# Fitting a nanobody to a tryptophan-rich surface

The target is an HTH hxlR-type domain-containing protein from Levilactobacillus namurensis.

Target sequence: MTTEALEGLRVVQTLVANPRQWRILLCLMNGPQATAALAPAGTSNRWWLTLGALWGLWRHRLIVFHVKQRVWTLSPTGQSLRPVFTAILACTHTENGG

Starting nanobody: EVQLVESGGRLVRTGGSLRLSCAASGFTFRMARVGWFRQAPGKEREVVAAIIVDFDIRWHADFVKGRFTISRDNAKNTVYLQMNSLKPEDTAVYYCAAKVEDRDNTGGSDGTYWGQGTQVTVSS

Predicted complex (target, then binder):
Amino acid sequence: MTTEALEGLRVVQTLVANPRQWRILLCLMNGPQATAALAPAGTSNRWWLTLGALWGLWRHRLIVFHVKQRVWTLSPTGQSLRPVFTAILACTHTENGG
Amino acid sequence: EVQLVESGGRLVRTGGSLRLSCAASGFTFRMARVGWFRQAPGKEREVVAAIIVDFDIRWHADFVKGRFTISRDNAKNTVYLQMNSLKPEDTAVYYCAAKVEDRDNTGGSDGTYWGQGTQVTVSS
Repeated sequence: MTTEALEGLRVVQTLVANPRQWRILLCLMNGPQATAALAPAGTSNRWWLTLGALWGLWRHRLIVFHVKQRVWTLSPTGQSLRPVFTAILACTHTENGG
Repeated sequence: EVQLVESGGRLVRTGGSLRLSCAASGFTFRMARVGWFRQAPGKEREVVAAIIVDFDIRWHADFVKGRFTISRDNAKNTVYLQMNSLKPEDTAVYYCAAKVEDRDNTGGSDGTYWGQGTQVTVSS
């Protein structure tokens, strides 16, 4: 098992365990998003959890913060997950549609 | 050994200002997520502001937005909470909390580290 394959497995394990991380990734597939757009307004402990989810995605190199624009985007690795999301949506759509 | 030491809490009048400090040691400060929490008597602890230290990414709760500002000084391993336009409802014990995410830690430590707290009292 290559180092790249092991990192890919760890990424999948992380995503399966954290629905907040999935939600953030889906938002970023629509383009750059400010941190406020990725976190619920006004809720104290939800902010802490949202920061944790962002931190986790960042440590796995799935998202990038652009300091000058102060927005998050998908990294090249995060962009590579588009076929996974497409496959999941196709599976869900076929099941619902069929 | 991880240590967080809050300081700067005191009695101030309504409308006053105060700066809290959280001096951190025992971990890589730039790899930390740090938050200010507060707890008033009989109430649940709530997050006031938070920062991802390395990127200086700041969040403030709506009830303090425009009045409180979180910041950090990487040279001093210190996170600050500047509190302006203080109100009696801001009276609480203020806690600094930090979480350092290990890239190899997939099982997750419950390892949020807390300071002992500093009392802020806002008089009418």

The site is largely helical and rich in tryptophan. Target W47, W48, L51, W55 and W58 form a hydrophobic surface, followed by the more polar R59 and H60, while the target's strands contribute F65, R70 and W72. The nanobody meets it with all three binding loops (CDRs) and part of its framework.

Every structure and binding outcome here is predicted rather than measured. Numbering is sequential along each chain, and residues belong to the nanobody unless identified as the target's.

## 1. What does D102E do?

D102 in CDR3 only grazes target R59. Glutamate carries the same charge on a longer arm.

Result: Predicted binding is essentially unchanged, and the starting design remains the running best. E102 also just grazes target R59, so the extra reach appears to add little.

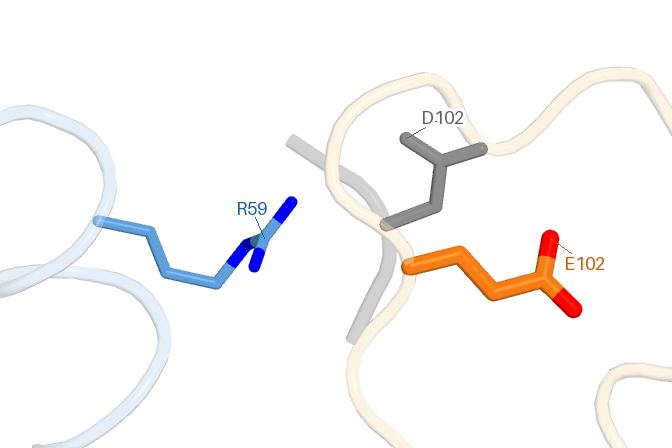
D102E near target R59, with the old side chain in gray, the new one in orange and the target in blue. Throughout, dashed lines are the polar contacts of just the one model drawn; some don't hold up in repeat predictions, and the text doesn't count them.

## 2. How does the charge reversal D54R fare?

D54 in CDR2 has no consistent contact with the target.

Result: Predicted affinity is higher, and D54R joins the running best. R54 lies against target W55 and W58, while neighboring F55 gains contact with target W55 and a backbone hydrogen bond to target R70. Arginine's long chain and flat, positive tip probably suit the electron-rich tryptophan rings better than a short acid does.

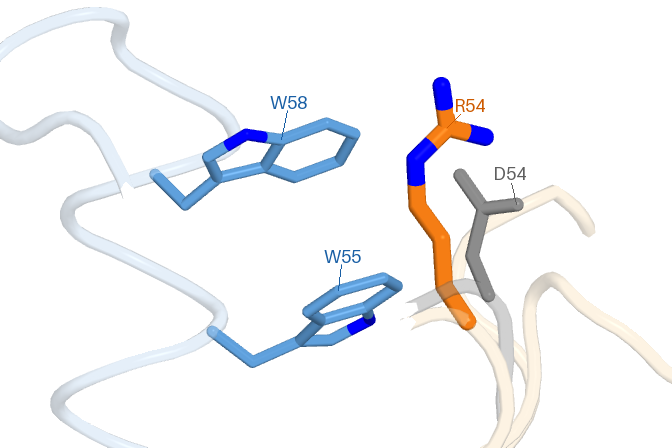
D54R beside target W55 and W58.

## 3. What happens with I57L, W59D and K99L?

In CDR2, I57 touches target T35, F65 and W72, and W59 rests on target W47. K99 in CDR3 brushes target W48.

Result: The combination is expected to hurt and is dropped. L99 packs against target W48 and D59 still meets target W47, but L57 loses target T35. The pose shifts, and the hydrogen bonds from R33 and F55 disappear. That rearrangement may outweigh the new packing.

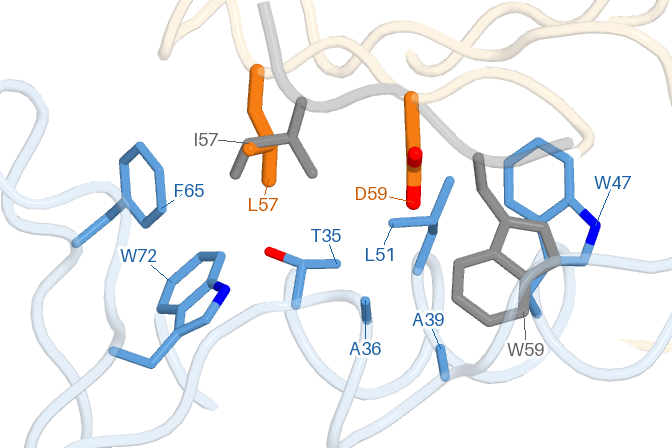
I57L and W59D among target T35, W47, L51, F65 and W72.

## 4. How do M31F, A50Y, W59T and E101Y combine?

M31 in CDR1 touches target W55 and W58, while A50 and W59 meet target W48 and W47, respectively. E101 in CDR3 contacts target W55 and forms a salt bridge with target R59.

Result: Predicted binding is far weaker, and the running best stands. No reliable pose emerges. Crowding by the new rings and removal of the salt bridge are both plausible causes.

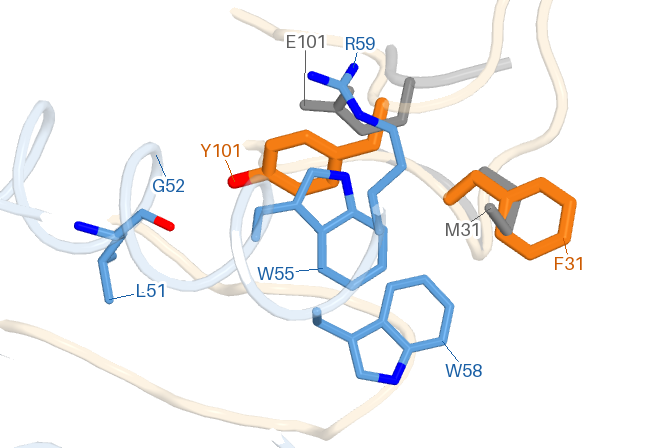
E101Y and M31F, overlaid on the earlier pose, near target W55, W58 and R59.

## 5. What about R30Y, R54K, F55L and I57R?

R30 in CDR1 skims target W55, and R54 covers target W55 and W58. F55 sits among target W55, W58, F65 and W72, with I57 against target T35, F65 and W72.

Result: This set is predicted to destabilize the complex severely and is discarded. The mutant cannot be placed with confidence. Removing a ring and adding a charge within a hydrophobic patch may both contribute.

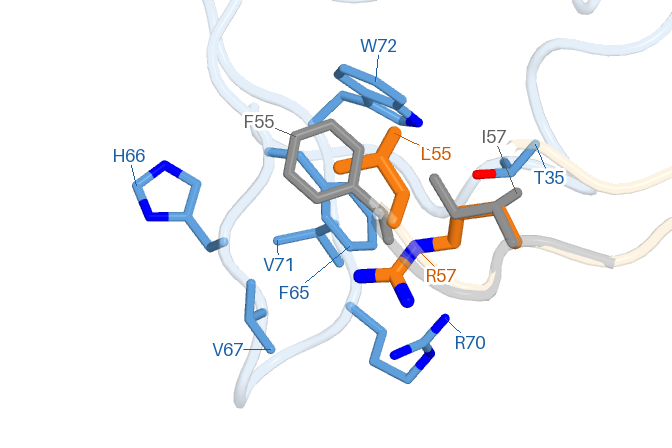
F55L and I57R, overlaid on the earlier pose, near target T35, F65, R70 and W72.

## 6. What do the tyrosines R30Y, R54Y and W59Y change?

R30 lightly touches target W55, R54 lies on target W55 and W58, and W59 meets target W47.

Result: Predicted affinity holds about level, so the running best stays. Y59 hydrogen-bonds to the backbone of target A39 and A41 and packs against target W47 and L51. Y54 keeps only target W55, and Y30 has no lasting contact. Gains and losses may cancel.

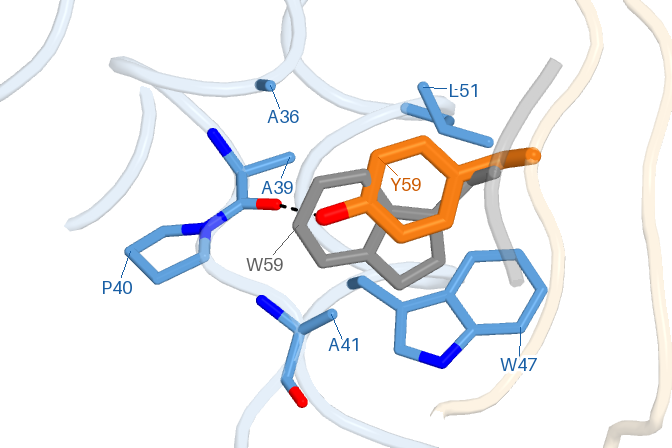
W59Y with target A39, A41, W47 and L51.

## 7. What is the effect of F55D?

F55 contacts target W55, W58, F65 and W72, and its backbone hydrogen-bonds to target R70.

Result: Predicted affinity is much lower, and F55 is retained. There is no trustworthy pose, but this single mutation isolates the position. A small, charged aspartate probably cannot fill the ring's space and is costly to bury among aromatics.

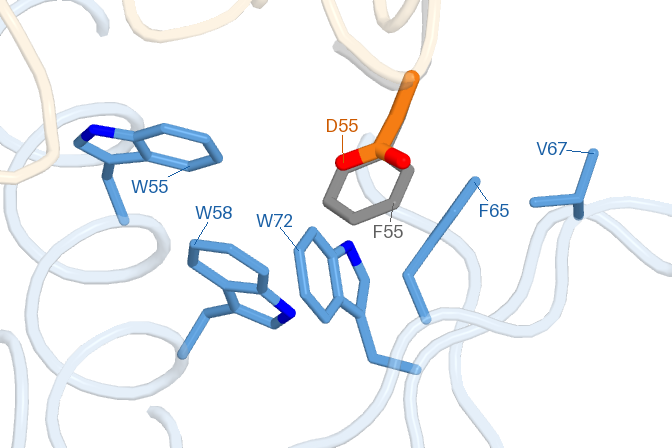
F55D, overlaid on the earlier pose, among target W55, W58, F65, V67 and W72.

## 8. How do I52V, F55W and D56L fare?

All sit in CDR2. I52 touches target L51 and W55, F55 occupies the aromatic cluster, and the backbones of F55 and D56 bond to target R70.

Result: The mutant has weaker predicted binding and is set aside. Packing partners stay the same, and L56 keeps its backbone bond, but the new tryptophan loses the one F55 made. A subtly poorer fit is possible, though the contacts identify no clear cause.

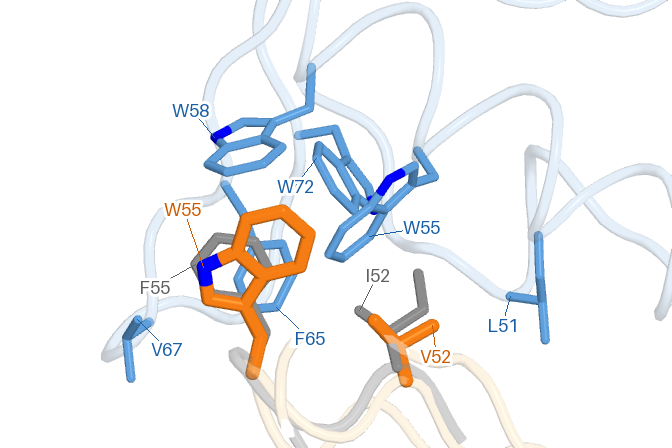
F55W and I52V near target L51, W55, W58, F65 and W72.

## 9. What follows from A32T, R33I and G108L?

A32 in CDR1 and G108 in CDR3 lack stable contacts. R33 in CDR1 touches target W48, L51 and G52 and hydrogen-bonds to the backbone of target W48.

Result: These mutations are predicted to stabilize the complex, and all three enter the running best. I33 packs against target W48, L51 and W55, L108 reaches target N18 and Q21, and T32 grazes target W55. K99 also settles onto target W48. The added packing seems to repay the lost hydrogen bond, though no single mutation can be credited.

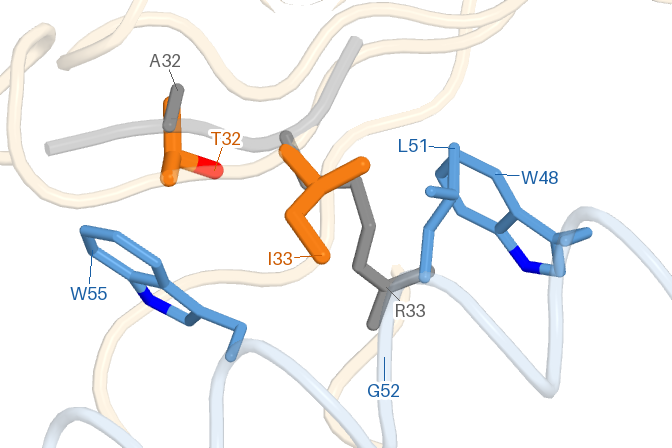
R33I and A32T beside target W48, L51, G52 and W55.

## 10. What do R30K, I52P and A97L do together?

I52 rests on target L51 and W55. R30 makes glancing contact with target W55, as A97 in CDR3 does with target W48.

Result: The set is expected to hurt badly and is not kept. No dependable pose is available. Proline might distort CDR2, or the larger L97 might crowd its surroundings.

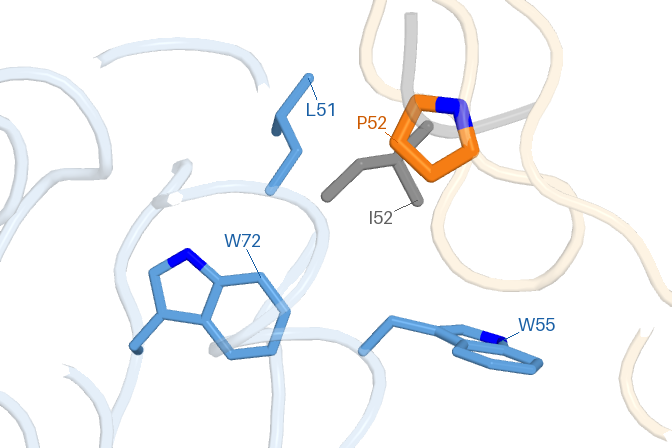
I52P with target L51, W55 and W72.

## 11. Where do R30S, V34M and N105D lead?

In CDR1, R30 and V34 brush target W55 and W48, respectively. N105 in CDR3 has no regular partner.

Result: Predicted binding is about the same, leaving the running best in place. The pose shifts, D105 skims target A17, N18 and R20, and T112 hydrogen-bonds to target W48. All three mutated residues remain marginal, which may explain the lack of effect.

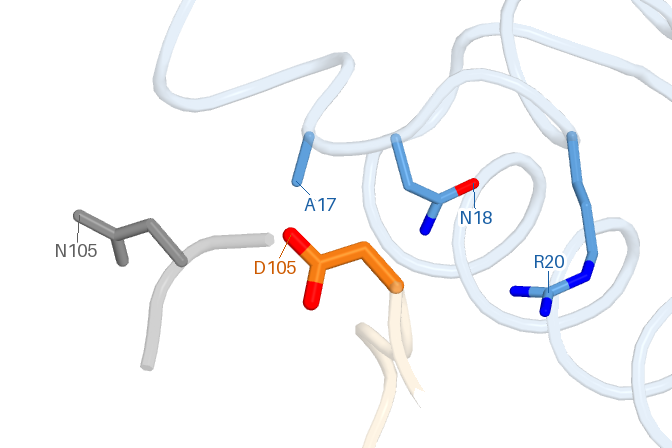
N105D near target A17, N18 and R20, with the old binder overlaid on the new pose.

## 12. What does R30S do alone?

R30 sits at the edge of the interface, just reaching target W55.

Result: The mutation is expected to be neutral and is not adopted. S30 has no persistent contact, and R54 slips off target W55. The long side chain at position 30 appears dispensable.

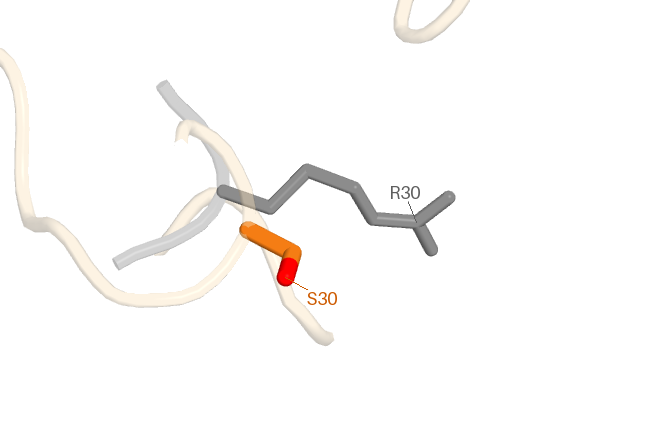
R30S, with no target residue close enough to be drawn.

## 13. How does I57M compare?

I57 nestles against target T35, F65 and W72. Methionine is also hydrophobic, but unbranched and more flexible.

Result: Predicted affinity is lower, so I57 stays. M57 touches the same residues, yet F55 loses target V67, and both F55 and D56 lose their backbone bonds to target R70. Isoleucine's particular shape may hold this stretch of CDR2 against the target's strands.

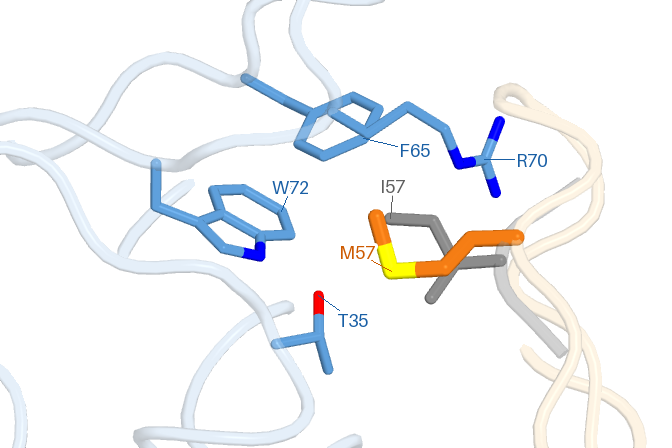
I57M with target T35, F65, R70 and W72.

## 14. What does R54F change?

R54 lies against target W55 and W58. Phenylalanine offers them an uncharged ring.

Result: R54F is predicted to destabilize the complex and is dropped. F54 meets both tryptophans and L108 gains target H60, while F55 loses target V67 and its bond to target R70. Contacts alone leave the cause unclear, but the attraction between arginine's charge and the rings may be missed.

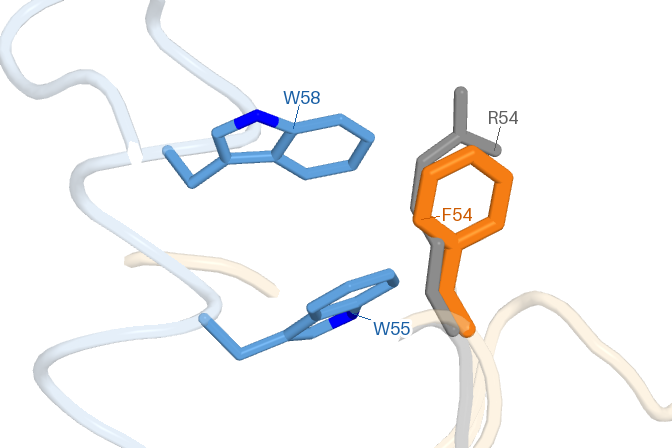
R54F beside target W55 and W58.

## 15. What happens with T106G?

T106 in CDR3 makes a backbone hydrogen bond to target H60.

Result: Predicted affinity hardly moves, and the running best is unchanged. G106 only grazes target H60, and F55 again loses target V67 and its bond to target R70. These particular contacts apparently contribute little.

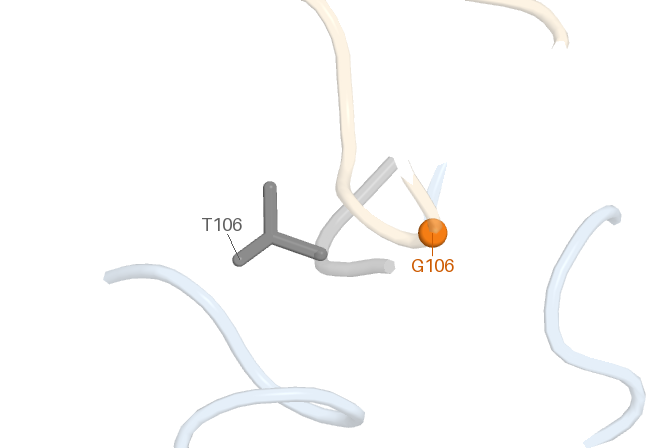
T106G, with the old binder overlaid on the new pose and no target residue close enough to be drawn.

## 16. How do M31I, F55M and N105L fare?

M31 touches target W55 and W58. F55 spans those two plus target F65, V67 and W72, while N105 has no steady partner.

Result: Predicted binding is much weaker, and the mutant is discarded. Neither I31 nor L105 holds a contact, and M55 keeps only target W58 and W72. I33 and R54 each lose a tryptophan contact, and D56 loses its bond to target R70. Thinner coverage of the aromatic cluster is a likely cause.

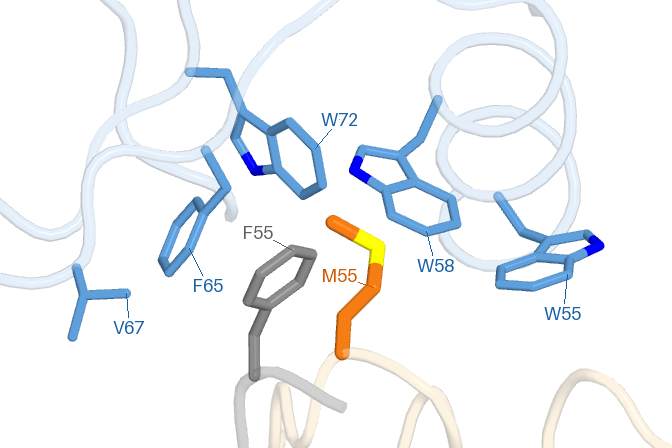
F55M among target W55, W58, F65, V67 and W72.

## 17. What about F29S, I52L, V53I and K99E?

F29 in CDR1 and V53 in CDR2 make no sustained contact. I52 touches target L51 and W55, and K99 lies against target W48 and G52.

Result: The combination is expected to help, and all four mutations join the running best. L52 bridges target W55 and W72, E99 hydrogen-bonds to target W48, and E101 gains a hydrogen bond to target W55. T32 packs against target W55 as M31 and I33 leave it, and M31 also leaves target W58. S29 and I53 stay out of contact.

Tryptophan's ring NH can donate a hydrogen bond to glutamate, which may explain part of the gain, but the mutations' individual shares are unknown.

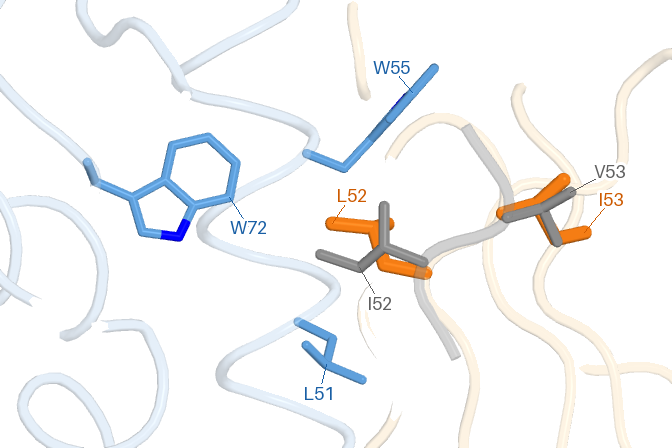
I52L and V53I near target L51, W55 and W72.

## 18. How do R54Y, W59Y and N105W combine?

R54 contacts target W55 and W58, and W59 contacts target S44 and W47. N105 now packs against target R59 and hydrogen-bonds to it.

Result: No real change in binding is predicted, so the running best stands. Both tyrosines keep their predecessors' partners, and W105 touches target R59 without the hydrogen bond. New packing from L52 to target L51 and from F55 to target W55 may compensate.

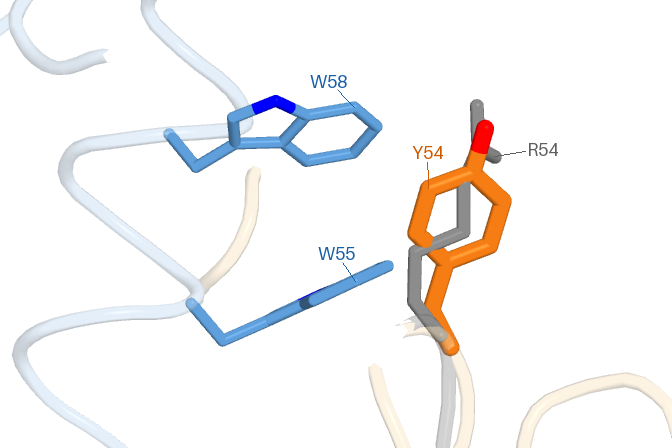
R54Y beside target W55 and W58.

## 19. What do R54M, I57W, W59M and E101D do?

R54 covers target W55 and W58, I57 meets target T35, F65 and W72, and W59 touches target S44 and W47. E101 has a hydrogen bond to target W55 and a salt bridge to target R59.

Result: Predicted affinity is far lower, and none of these mutations is kept. M54 and W57 retain the same partners, while M59 trades target S44 for target L51. D101 keeps the salt bridge but loses target W55. L52 leaves target W72, and backbone bonds break from V47 to target S44 and from D56 to target R70. Extra bulk at 57 and shorter reach at 101 could both contribute.

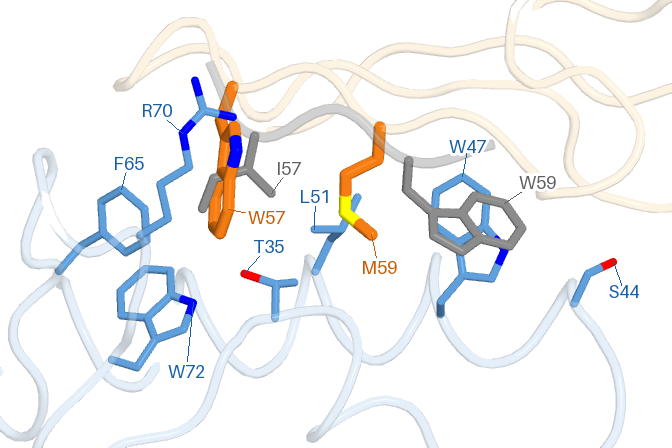
I57W and W59M among target T35, S44, W47, L51, F65 and W72.

## The best design

The overall best is mutant 17, which carries F29S, A32T, R33I, I52L, V53I, D54R, K99E and G108L. Its predicted binding is far stronger than the starting nanobody's, and its interface is modelled with confidence.

Final sequence: EVQLVESGGRLVRTGGSLRLSCAASGFTSRMTIVGWFRQAPGKEREVVAAILIRFDIRWHADFVKGRFTISRDNAKNTVYLQMNSLKPEDTAVYYCAAEVEDRDNTGLSDGTYWGQGTQVTVSS

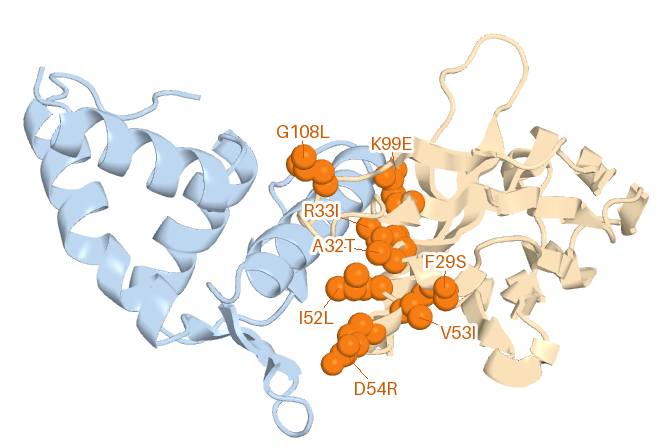
The final complex, with the target in pale blue, the binder in pale orange and side chains that differ from the start as orange spheres.

## What this target wants from a binder

The predictions favor a CDR2 closely fitted to the target's aromatic cluster. Single mutations give the clearest evidence: arginine at 54 against target W55 and W58, phenylalanine at 55 among target W58, F65 and W72, and isoleucine at 57 against target T35, F65 and W72. Between them, the backbone at 56 bonds to target R70.

Grouped mutations suggest aliphatic side chains at 33 and 52, covering target W48, L51, W55 and W72. They also point to glutamates at 99 and 101, which hydrogen-bond to target W48 and W55, with E101 pairing with target R59 too. Positions 30, 102 and 106 tolerate the single changes tried, and tyrosine appears acceptable at 59.

The predictions argue against an acid at 54 or 55, phenylalanine at 54 and methionine at 57. Proline at 52 is suspect, though never tested alone. Every mutant that replaces F55 or I57 has weaker predicted binding, even with another hydrophobic residue, so this surface seems to reward shape as well as hydrophobicity.